Designing a nanobody against an acylphosphatase

How does a binder grip a surface where charged and oily side chains lie side by side? Covering a nonpolar patch is usually rewarded, but every polar group buried along with it gives up water and needs a new partner. This site, on an acylphosphatase from an unclassified Candidatus Riflebacteria organism, poses that problem across a strand rich in glutamate and arginine, a neighboring helix and the N-terminus. All structures and outcomes here are computed, and none is measured.

The target sequence: MAENELIRIRLLVRGRVQGVGFRRFVWRVAQSLPIGGWVKNQPEGSVEIEACGAIGHIGHFISDVRAGSFLSRVDEIEELRREKLNQMPDAVFEIR

The starting nanobody, 125 residues long: QVQLQESGGGLVQAGGSLRLSCAASGGVSIITAMGWFRQAPGKEREFVAASRIATGTKYYADSVRGRFTISRDNAKNTVYLEMNSLKPEDTAVYYCAAGTDRFGNAYEQSSYAFWGQGTQVTVSS

The two are predicted to dock like this:
């Protein structure tokens, strides 16, 4: 696999990740990379993320999200699914 | 060159728990993911769970999500599978697997280059 290959990935982040500014932190990480998608709170306390971009950039994004922000604690990241993309979606990364 | 040693299999009653271990040795620096597959008699080998080494990102088959937990001890190059709420349908030989393609799809058997010998898990009703 080439690190320039484009993918759409769905992640579930567990930990102390709601009510602590975590979605804004994820958005800020995404702004530093050529990544589209969204971040959203889930009713059970986790945060769900969709990220689109080159595999190499997605790897950097996941690493930074794993480190977390000052007020958050990331306990686990699970990849729910991924798919190959032929082109980047015409969307910016947003908080939902 | 990479060698994988499984342990922790056995016989357990339905509803019970087991913890499998897989220790990696040899050229472990090339490993980018470790995981577990299983094969029941008369069935094809199927994915159970995996973890990427660098990010710790985890993968679970739908049939085990919520019941099984994969974890890793970085100091020991060992991956664990905690199996809770076991069902007779979980009876299988469980294989540890290691992959070296950091961009490979962790769900796919073809992404894994090294395999352990397998350990039997039997769940009685």
């Amino acid at each position: 696999m080439a690190e320039n290959e484009l993918i759409r990935i769905r992640l579930l982040v567990r930990g102390r990740v709601q009510g602590v500014g975590f979605r804004r932190f994820v958005w800020r990480v995404a702004q530093s990379l050529p990544i589209g998608g969204w971040v959203k709170n889930q009713p059970e306390g986790s945060v769900e993320i969709e990220a689109c971009g080159a595999i190499g950039h997605i790897g950097h994004f996941i690493s930074d999200v794993r480190a977390g922000s000052f007020l958050s604690r990331v306990d686990e990241i699970e990849e729910l699914r991924r798919e190959k993309l032929n082109q980047m979606p015409d969307a910016v990364f947003e908080i939902r | 060159q990479v060698q994988l040693q499984e342990s922790g299999g056995g016989l357990v009653q339905a509803g019970g728990s087991l913890r499998l271990s897989c220790a990696a040795s040899g050229g472990v620096s090339i490993i980018t993911a470790m995981g577990w597959f299983r094969q029941a008699p008369g069935k094809e080998r199927e994915f159970v769970a995996a973890s990427r080494i660098a990010t710790g990102t985890k993968y679970y088959a739908d049939s085990v999500r919520g019941r099984f937990t994969i974890s890793r001890d970085n100091a020991k190059n060992t991956v664990y599978l905690e199996m809770n709420s076991l069902k007779p349908e979980d009876t299988a030989v469980y294989y540890c697997a290691a992959g070296t393609d950091r961009f490979g799809n962790a769900y796919e058997q073809s992404s894994y280059a090294f395999w352990g010998q397998g350990t039997q898990v039997t769940v009685s009703s």

Numbering runs sequentially along each chain, without an antibody scheme. In the starting model, the binder's CDR2 lies along the target strand, with Lys58 making backbone hydrogen bonds to target Ile77 and Glu79. From CDR3, Phe103 rests on target Met1, Glu3 and Ile55. Each design edits the current lead, initially this starting nanobody, and is compared with it.

Design 1. Our calculations indicate that glutamate in place of Gly56, in CDR2, favors complex formation. The glycine only grazes target Ile77, whereas glutamate lies against Arg66 on the target helix and forms a salt bridge with it. Binder Phe103 and Asn105 also gain contacts with target Arg82. Pairing opposite charges at a nearly unused position probably explains the gain, and this becomes the current lead.

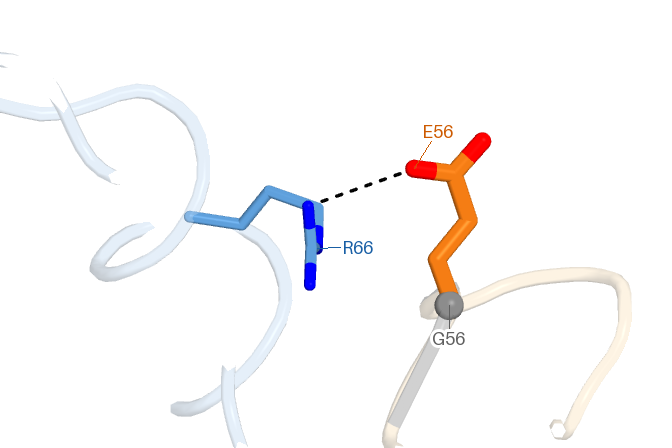
Glutamate in place of binder Gly56 beside target Arg66, with the old side chain in gray, the new one in orange and target residues in blue. The close-ups each come from a single predicted structure, whose polar contacts are dashed; a bond that most other predictions lack is treated as absent in the text.

Design 2. The variant with phenylalanine in place of Tyr107, in CDR3, is predicted to gain a great deal of affinity. Both rings sit against target Leu80, but only tyrosine hydrogen-bonds to the backbone of target Glu79. That bond goes, as does one from the binder's Phe103 backbone to target Arg82. The hydroxyl may cost more to strip of water than its bond repays. Phe107 joins Glu56 in the current lead.

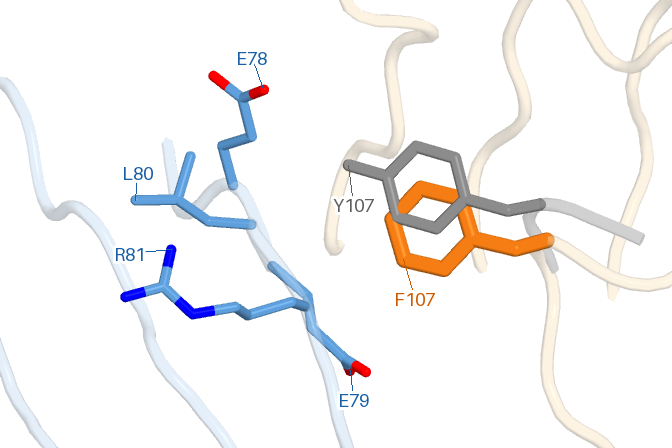
Phenylalanine in place of binder Tyr107, with target Glu78, Glu79, Leu80 and Arg81.

Design 3. Once glycine is in place of Phe107, the modelled interaction is severely undermined. Nothing at this position now holds target Leu80, and binder Glu56 loses its salt bridge to target Arg66. Binder Arg52 gains one with target Glu79, without making up the difference. The ring seems to steady the wider interface, so the current lead keeps it.

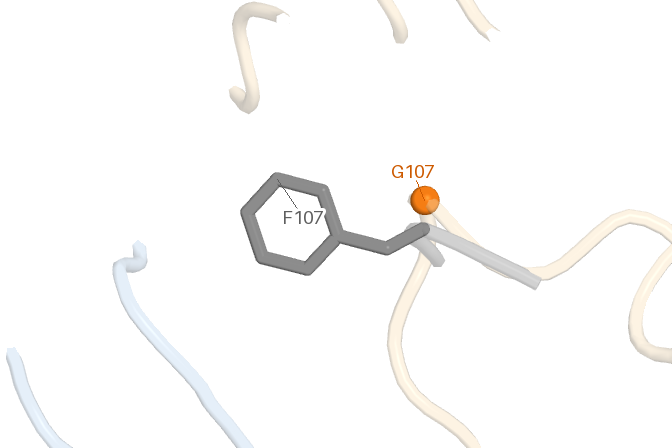
Glycine in place of binder Phe107, with the old binder laid onto the new pose and no target residue near enough to draw.

Design 4. Tyrosine in place of Phe103, in CDR3, comes out equivalent to the current lead in predicted binding. The ring still covers target Glu3 and Ile55, and now also touches Met1 and Ala2 and hydrogen-bonds to Glu3. Perhaps that bond only replaces what water already supplies. The edit is not carried forward.

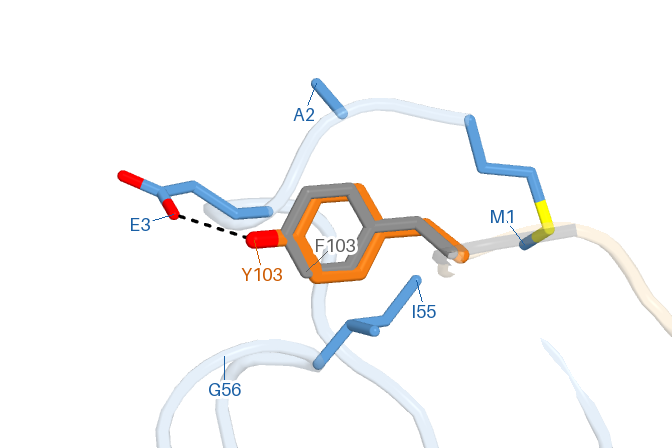
Tyrosine in place of binder Phe103, with target Met1, Ala2, Glu3 and Ile55.

Design 5. As for aspartate in place of Lys58 with histidine in place of Tyr59, the binder is expected to bind far worse. In the current lead, these CDR2 residues lie against target Glu76 and Glu79 respectively, and Tyr59 hydrogen-bonds to Glu79. The variant has no reliable pose to inspect. Repulsion between aspartate and the acidic strand is plausible, but the two edits cannot be separated, and neither is kept.

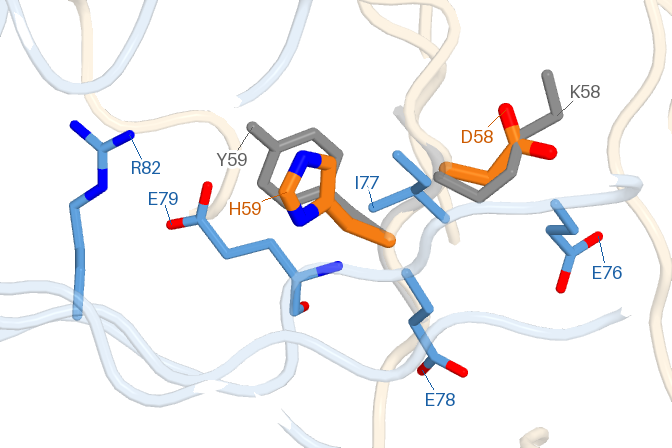
Aspartate and histidine in place of binder Lys58 and Tyr59, laid onto the earlier pose beside target Glu76 to Glu79 and Arg82.

Design 6. The calculations indicate that aspartate in place of Arg52 with asparagine in place of Lys58 strongly disfavors the complex. Arg52, in CDR2, sits near the like-charged target Arg82, so an acid might seem helpful, yet the model cannot place this variant with confidence. Both edits make the binder less positive beside several target glutamates, which may outweigh any local relief. The current lead stands.

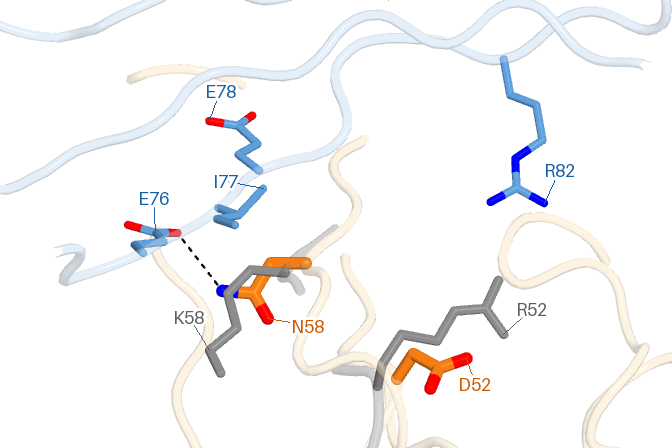
Aspartate and asparagine in place of binder Arg52 and Lys58, with target Glu76, Ile77, Glu78 and Arg82.

Design 7. The variant with glutamine in place of Glu56 and tryptophan in place of Tyr59 is predicted to lose affinity. Glutamine meets target Arg66 with a neutral hydrogen bond instead of a salt bridge, while tryptophan reproduces tyrosine's packing and hydrogen bond with target Glu79. The lost charge pair is a reasonable suspect, though the larger ring may contribute. Both edits are dropped.

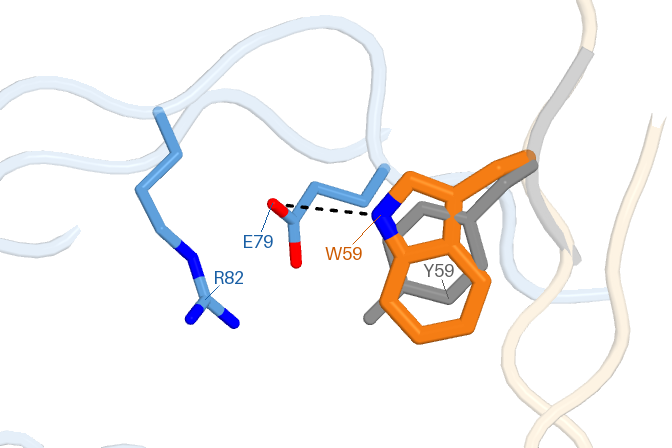
Tryptophan in place of binder Tyr59, with target Glu79 and Arg82.

Design 8. With methionine in place of Phe107, the computed interaction weakens. Methionine is nonpolar but flexible, and it keeps no lasting contact with the target where the ring lay on Leu80. The binder's Phe103 backbone regains its bond to target Arg82, to no net benefit. Shape appears to matter as well as oiliness, and Phe107 stays.

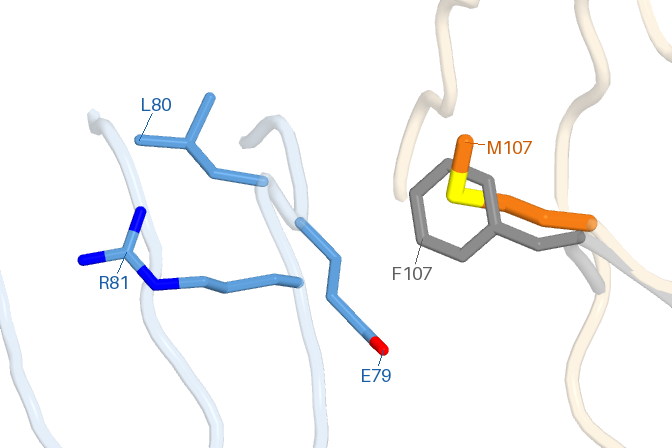
Methionine in place of binder Phe107, with target Glu79, Leu80 and Arg81.

Design 9. Valine in place of Arg52 with leucine in place of Phe103 gives much poorer predicted binding than the current lead. The pair removes the positive charge near target Arg82 and the ring covering target Glu3 and Ile55. No dependable pose emerges, so the contacts cannot tell us which change matters. Neither goes forward.

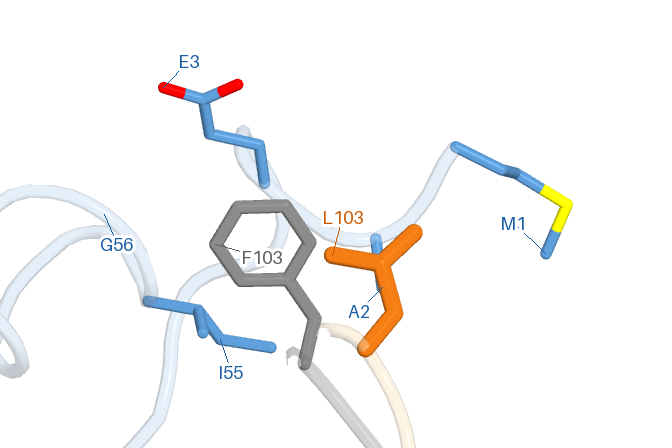
Leucine in place of binder Phe103, laid onto the earlier pose beside target Met1, Ala2, Glu3 and Ile55.

Design 10. As for methionine in place of Thr57, in CDR2, with arginine in place of Phe103, the binder ends up far worse in predicted binding. Methionine keeps threonine's contacts with target Ile77 and Glu79 and adds Leu11, Ile62 and Glu78. Arginine, however, finds no stable partner, leaving target Glu3 and Ile55 without the ring, and binder Thr55 and Asn105 lose contacts too. Either edit could be responsible, and the current lead is unchanged.

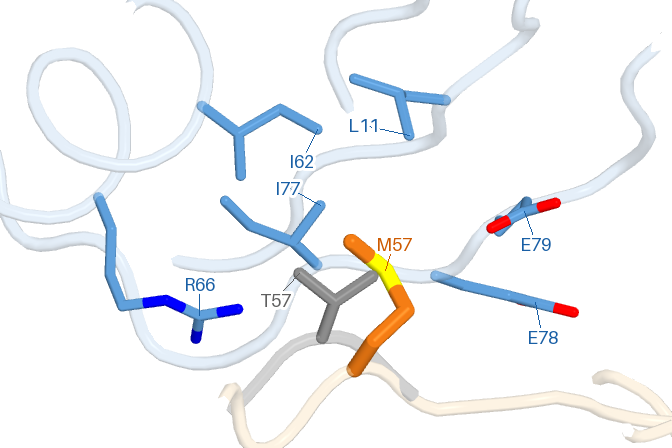
Methionine in place of binder Thr57, with target Leu11, Ile62, Arg66 and Ile77 to Glu79.

Design 11. Our calculations indicate that tyrosine in place of Lys58 with lysine in place of Phe107 heavily disfavors association. The variant settles into no trustworthy pose. It removes a positive side chain from beside target Glu76 and puts a charge where a ring covered target Leu80. Both look chemically unfavorable, but their shares are unknown, and both are discarded.

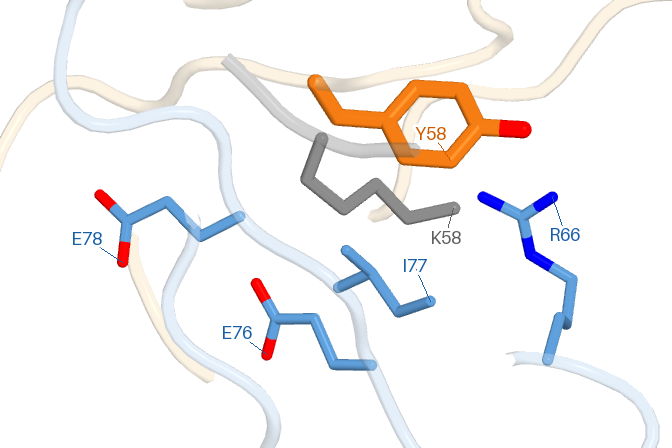
Tyrosine in place of binder Lys58, with target Arg66, Glu76, Ile77 and Glu78.

Design 12. The variant with isoleucine in place of Thr57 and tyrosine in place of Phe103 is expected to keep roughly the current lead's affinity. Isoleucine retains target Glu79 but trades Ile77 for Ile62, which binder Thr55 stops touching. Tyrosine again hydrogen-bonds to target Glu3. Since Tyr103 alone is neutral in design 4, position 57 seems to tolerate a branched nonpolar residue. Neither edit is adopted.

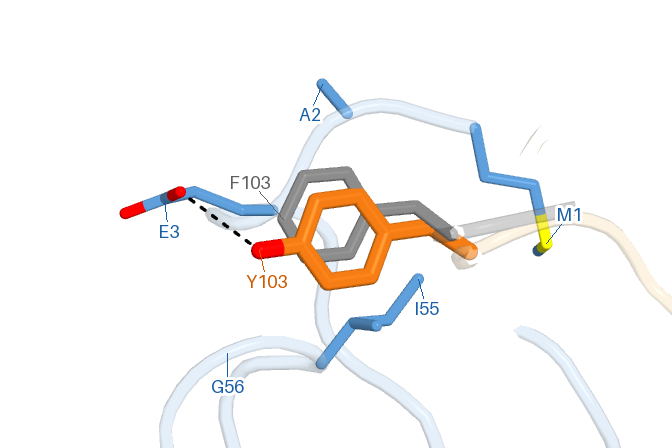
Tyrosine in place of binder Phe103, with target Met1, Ala2, Glu3 and Ile55.

Design 13. Once tyrosine is in place of Thr55, in CDR2, the predicted interaction is undermined. Like threonine, it touches Ile62 and Ser63 on the target helix, and it reaches target Gly59 as well. These contacts do not explain the loss, although a bulky ring may fit awkwardly so near the helix. The current lead keeps Thr55.

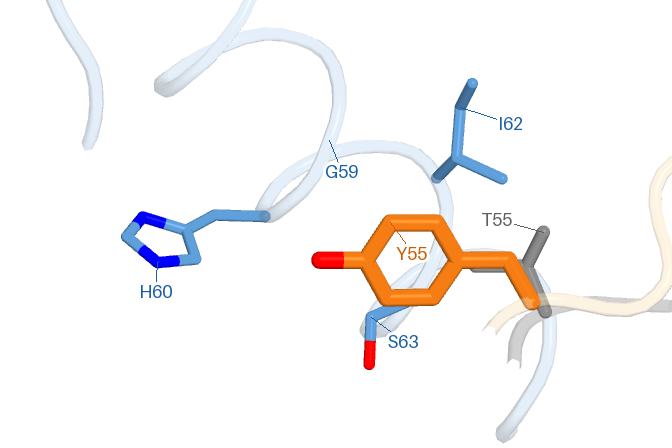
Tyrosine in place of binder Thr55, with target Gly59, His60, Ile62 and Ser63.

Design 14. Glutamate in place of Tyr59 with valine in place of Phe107 falls far below the current lead in computed binding. The model offers no credible arrangement of the complex. Glutamate would presumably face target Glu79 with a like charge where tyrosine offers a hydrogen bond, and valine may be too short to cover target Leu80. The pair is set aside without either cause being isolated.

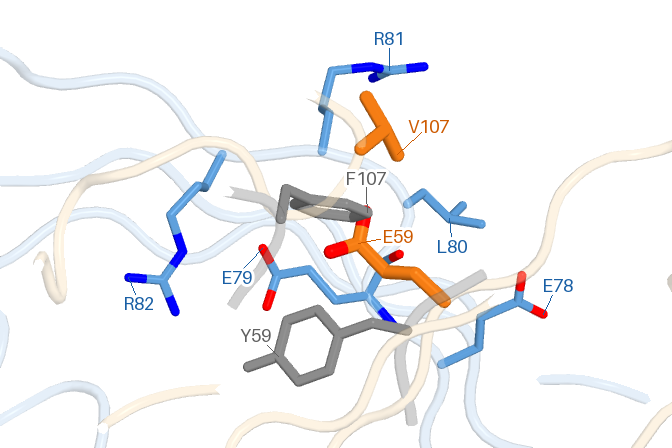
Glutamate and valine in place of binder Tyr59 and Phe107, with target Glu78 to Arg82.

Design 15. As for valine in place of Phe103, the binder is predicted to bind worse. Valine still touches target Ile55, and its backbone bonds to target Arg82, but it no longer covers target Glu3, which forms a salt bridge with binder Arg102 instead. A broad ring apparently serves this patch better than a small side chain and a new ion pair. Phe103 stays.

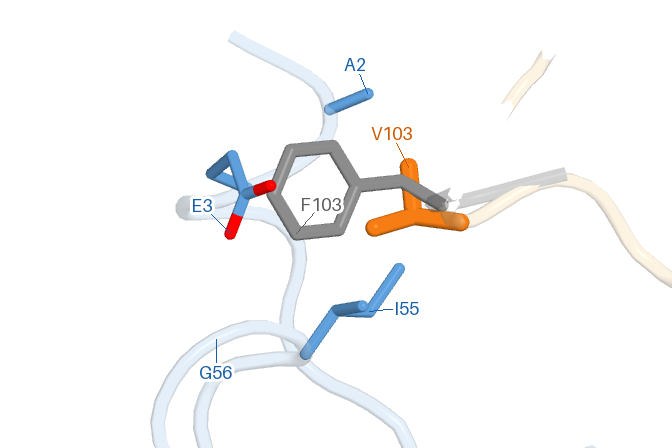
Valine in place of binder Phe103, with target Ala2, Glu3, Ile55 and Gly56.

Design 16. The calculations indicate that valine in place of both Thr55 and Thr57 favors complex formation. Each edit swaps a hydroxyl for a methyl while keeping the branched shape. Val55 touches target Ser63 and Arg66 where threonine touched Ile62 and Ser63, Val57 stays on target Ile77 and Glu79, and binder Lys58 gains a salt bridge with target Glu76. Neither threonine shows a hydrogen bond to the target, so nonpolar replacements may be cheaper to bury. The credit belongs to the pair, and both enter the current lead.

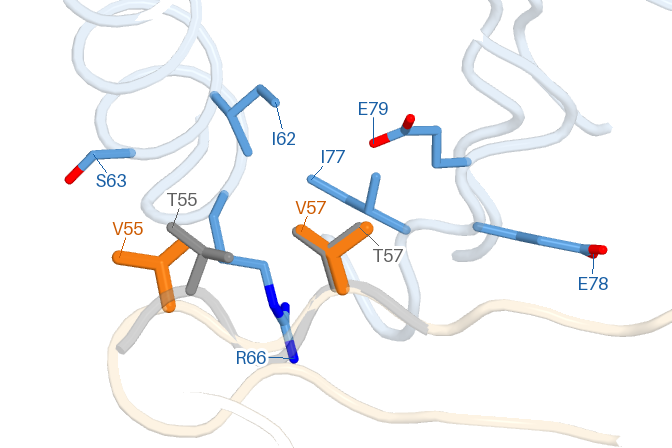
Valines in place of binder Thr55 and Thr57, with target Ile62, Ser63, Arg66 and Ile77 to Glu79.

Design 17. The variant with tyrosine in place of Arg102, in CDR3, is predicted to bind about as well as the current lead. Neither side chain touches the target consistently, which probably explains the indifference. Binder Phe107 picks up a contact with target Glu79, with no evident benefit. The edit is not retained.

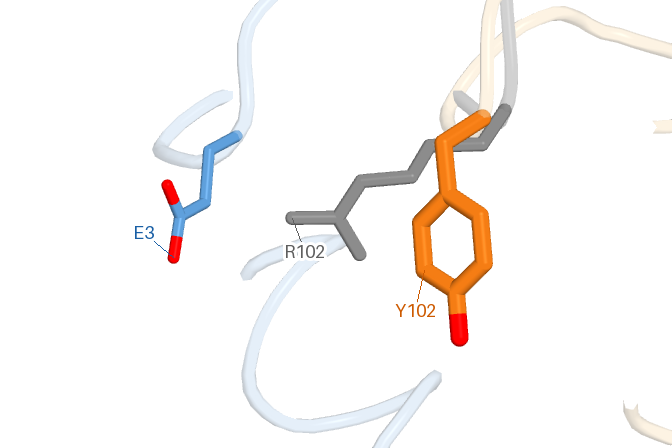
Tyrosine in place of binder Arg102, with target Glu3.

Design 18. With tyrosine back in place of Phe107, the modelled interaction weakens. In the current lead, phenylalanine lies against target Leu80 and Arg81. Tyrosine keeps Leu80 and hydrogen-bonds to the target backbone at Glu79 and Leu80, but loses Arg81. This agrees with design 2 and suggests that close nonpolar packing is worth more here than polar bonds. Phe107 remains.

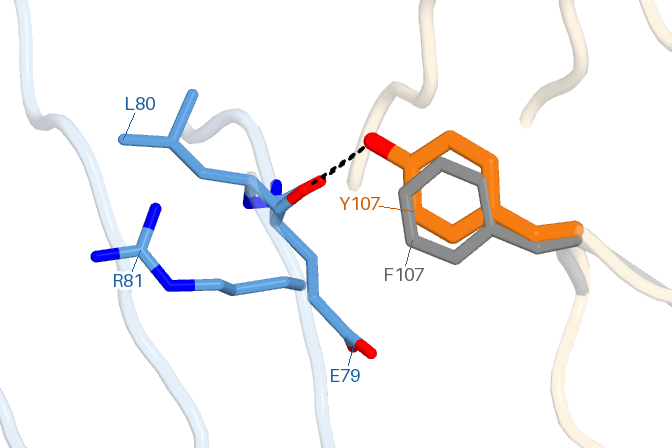
Tyrosine in place of binder Phe107, with target Glu79, Leu80 and Arg81.

Design 19. Serine in place of Phe107 gives far weaker predicted binding than the current lead. The small polar side chain lets go of target Leu80 and Arg81, and a renewed bond from the binder's Phe103 backbone to target Arg82 does not compensate. As with glycine, the likely cause is the missing nonpolar surface. The edit is rejected.

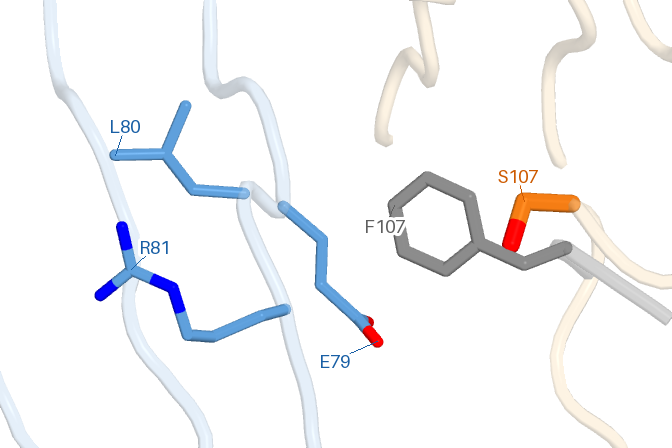
Serine in place of binder Phe107, with target Glu79, Leu80 and Arg81.

The best design overall is design 16, which carries Val55, Glu56, Val57 and Phe107. Its interface is modelled with confidence, and its predicted binding is far better than that of the starting nanobody.

The final sequence: QVQLQESGGGLVQAGGSLRLSCAASGGVSIITAMGWFRQAPGKEREFVAASRIAVEVKYYADSVRGRFTISRDNAKNTVYLEMNSLKPEDTAVYYCAAGTDRFGNAFEQSSYAFWGQGTQVTVSS

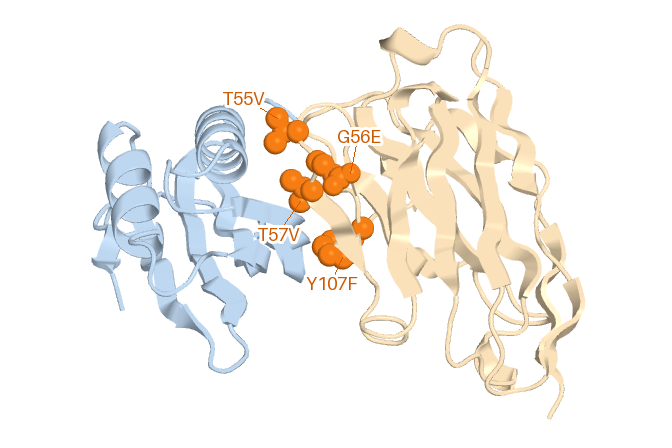
The whole final complex, with the target in pale blue, the binder in pale orange and the side chains that differ from the start as orange spheres.

What does this target want from a binder? In CDR3, the predictions favor two aromatic rings. Binder position 107 prefers phenylalanine against target Leu80 and Arg81, and smaller, more flexible or hydroxyl-bearing replacements all fare worse. Position 103 accepts phenylalanine or tyrosine over target Glu3 and Ile55, while position 102 seems to matter little.

In CDR2, the predictions favor glutamate at binder position 56, facing target Arg66, flanked by valines at 55 and 57, which are supported only as a pair. They also favor leaving the strand contacts intact: binder Lys58 with its backbone bonds and its salt bridge to target Glu76, Tyr59 on target Glu79, and framework Tyr60 and Arg65 on target Glu78. The case for keeping Arg52, Lys58 and Tyr59 rests on paired edits, and the framework residues are untested.

The predictions argue against losing either CDR3 ring, against a bulky ring at binder position 55 and, more tentatively, against acidic side chains facing the strand's glutamates. They give no automatic reward for an extra hydrogen bond or contact, favoring instead a close nonpolar fit with complementary charges beside it.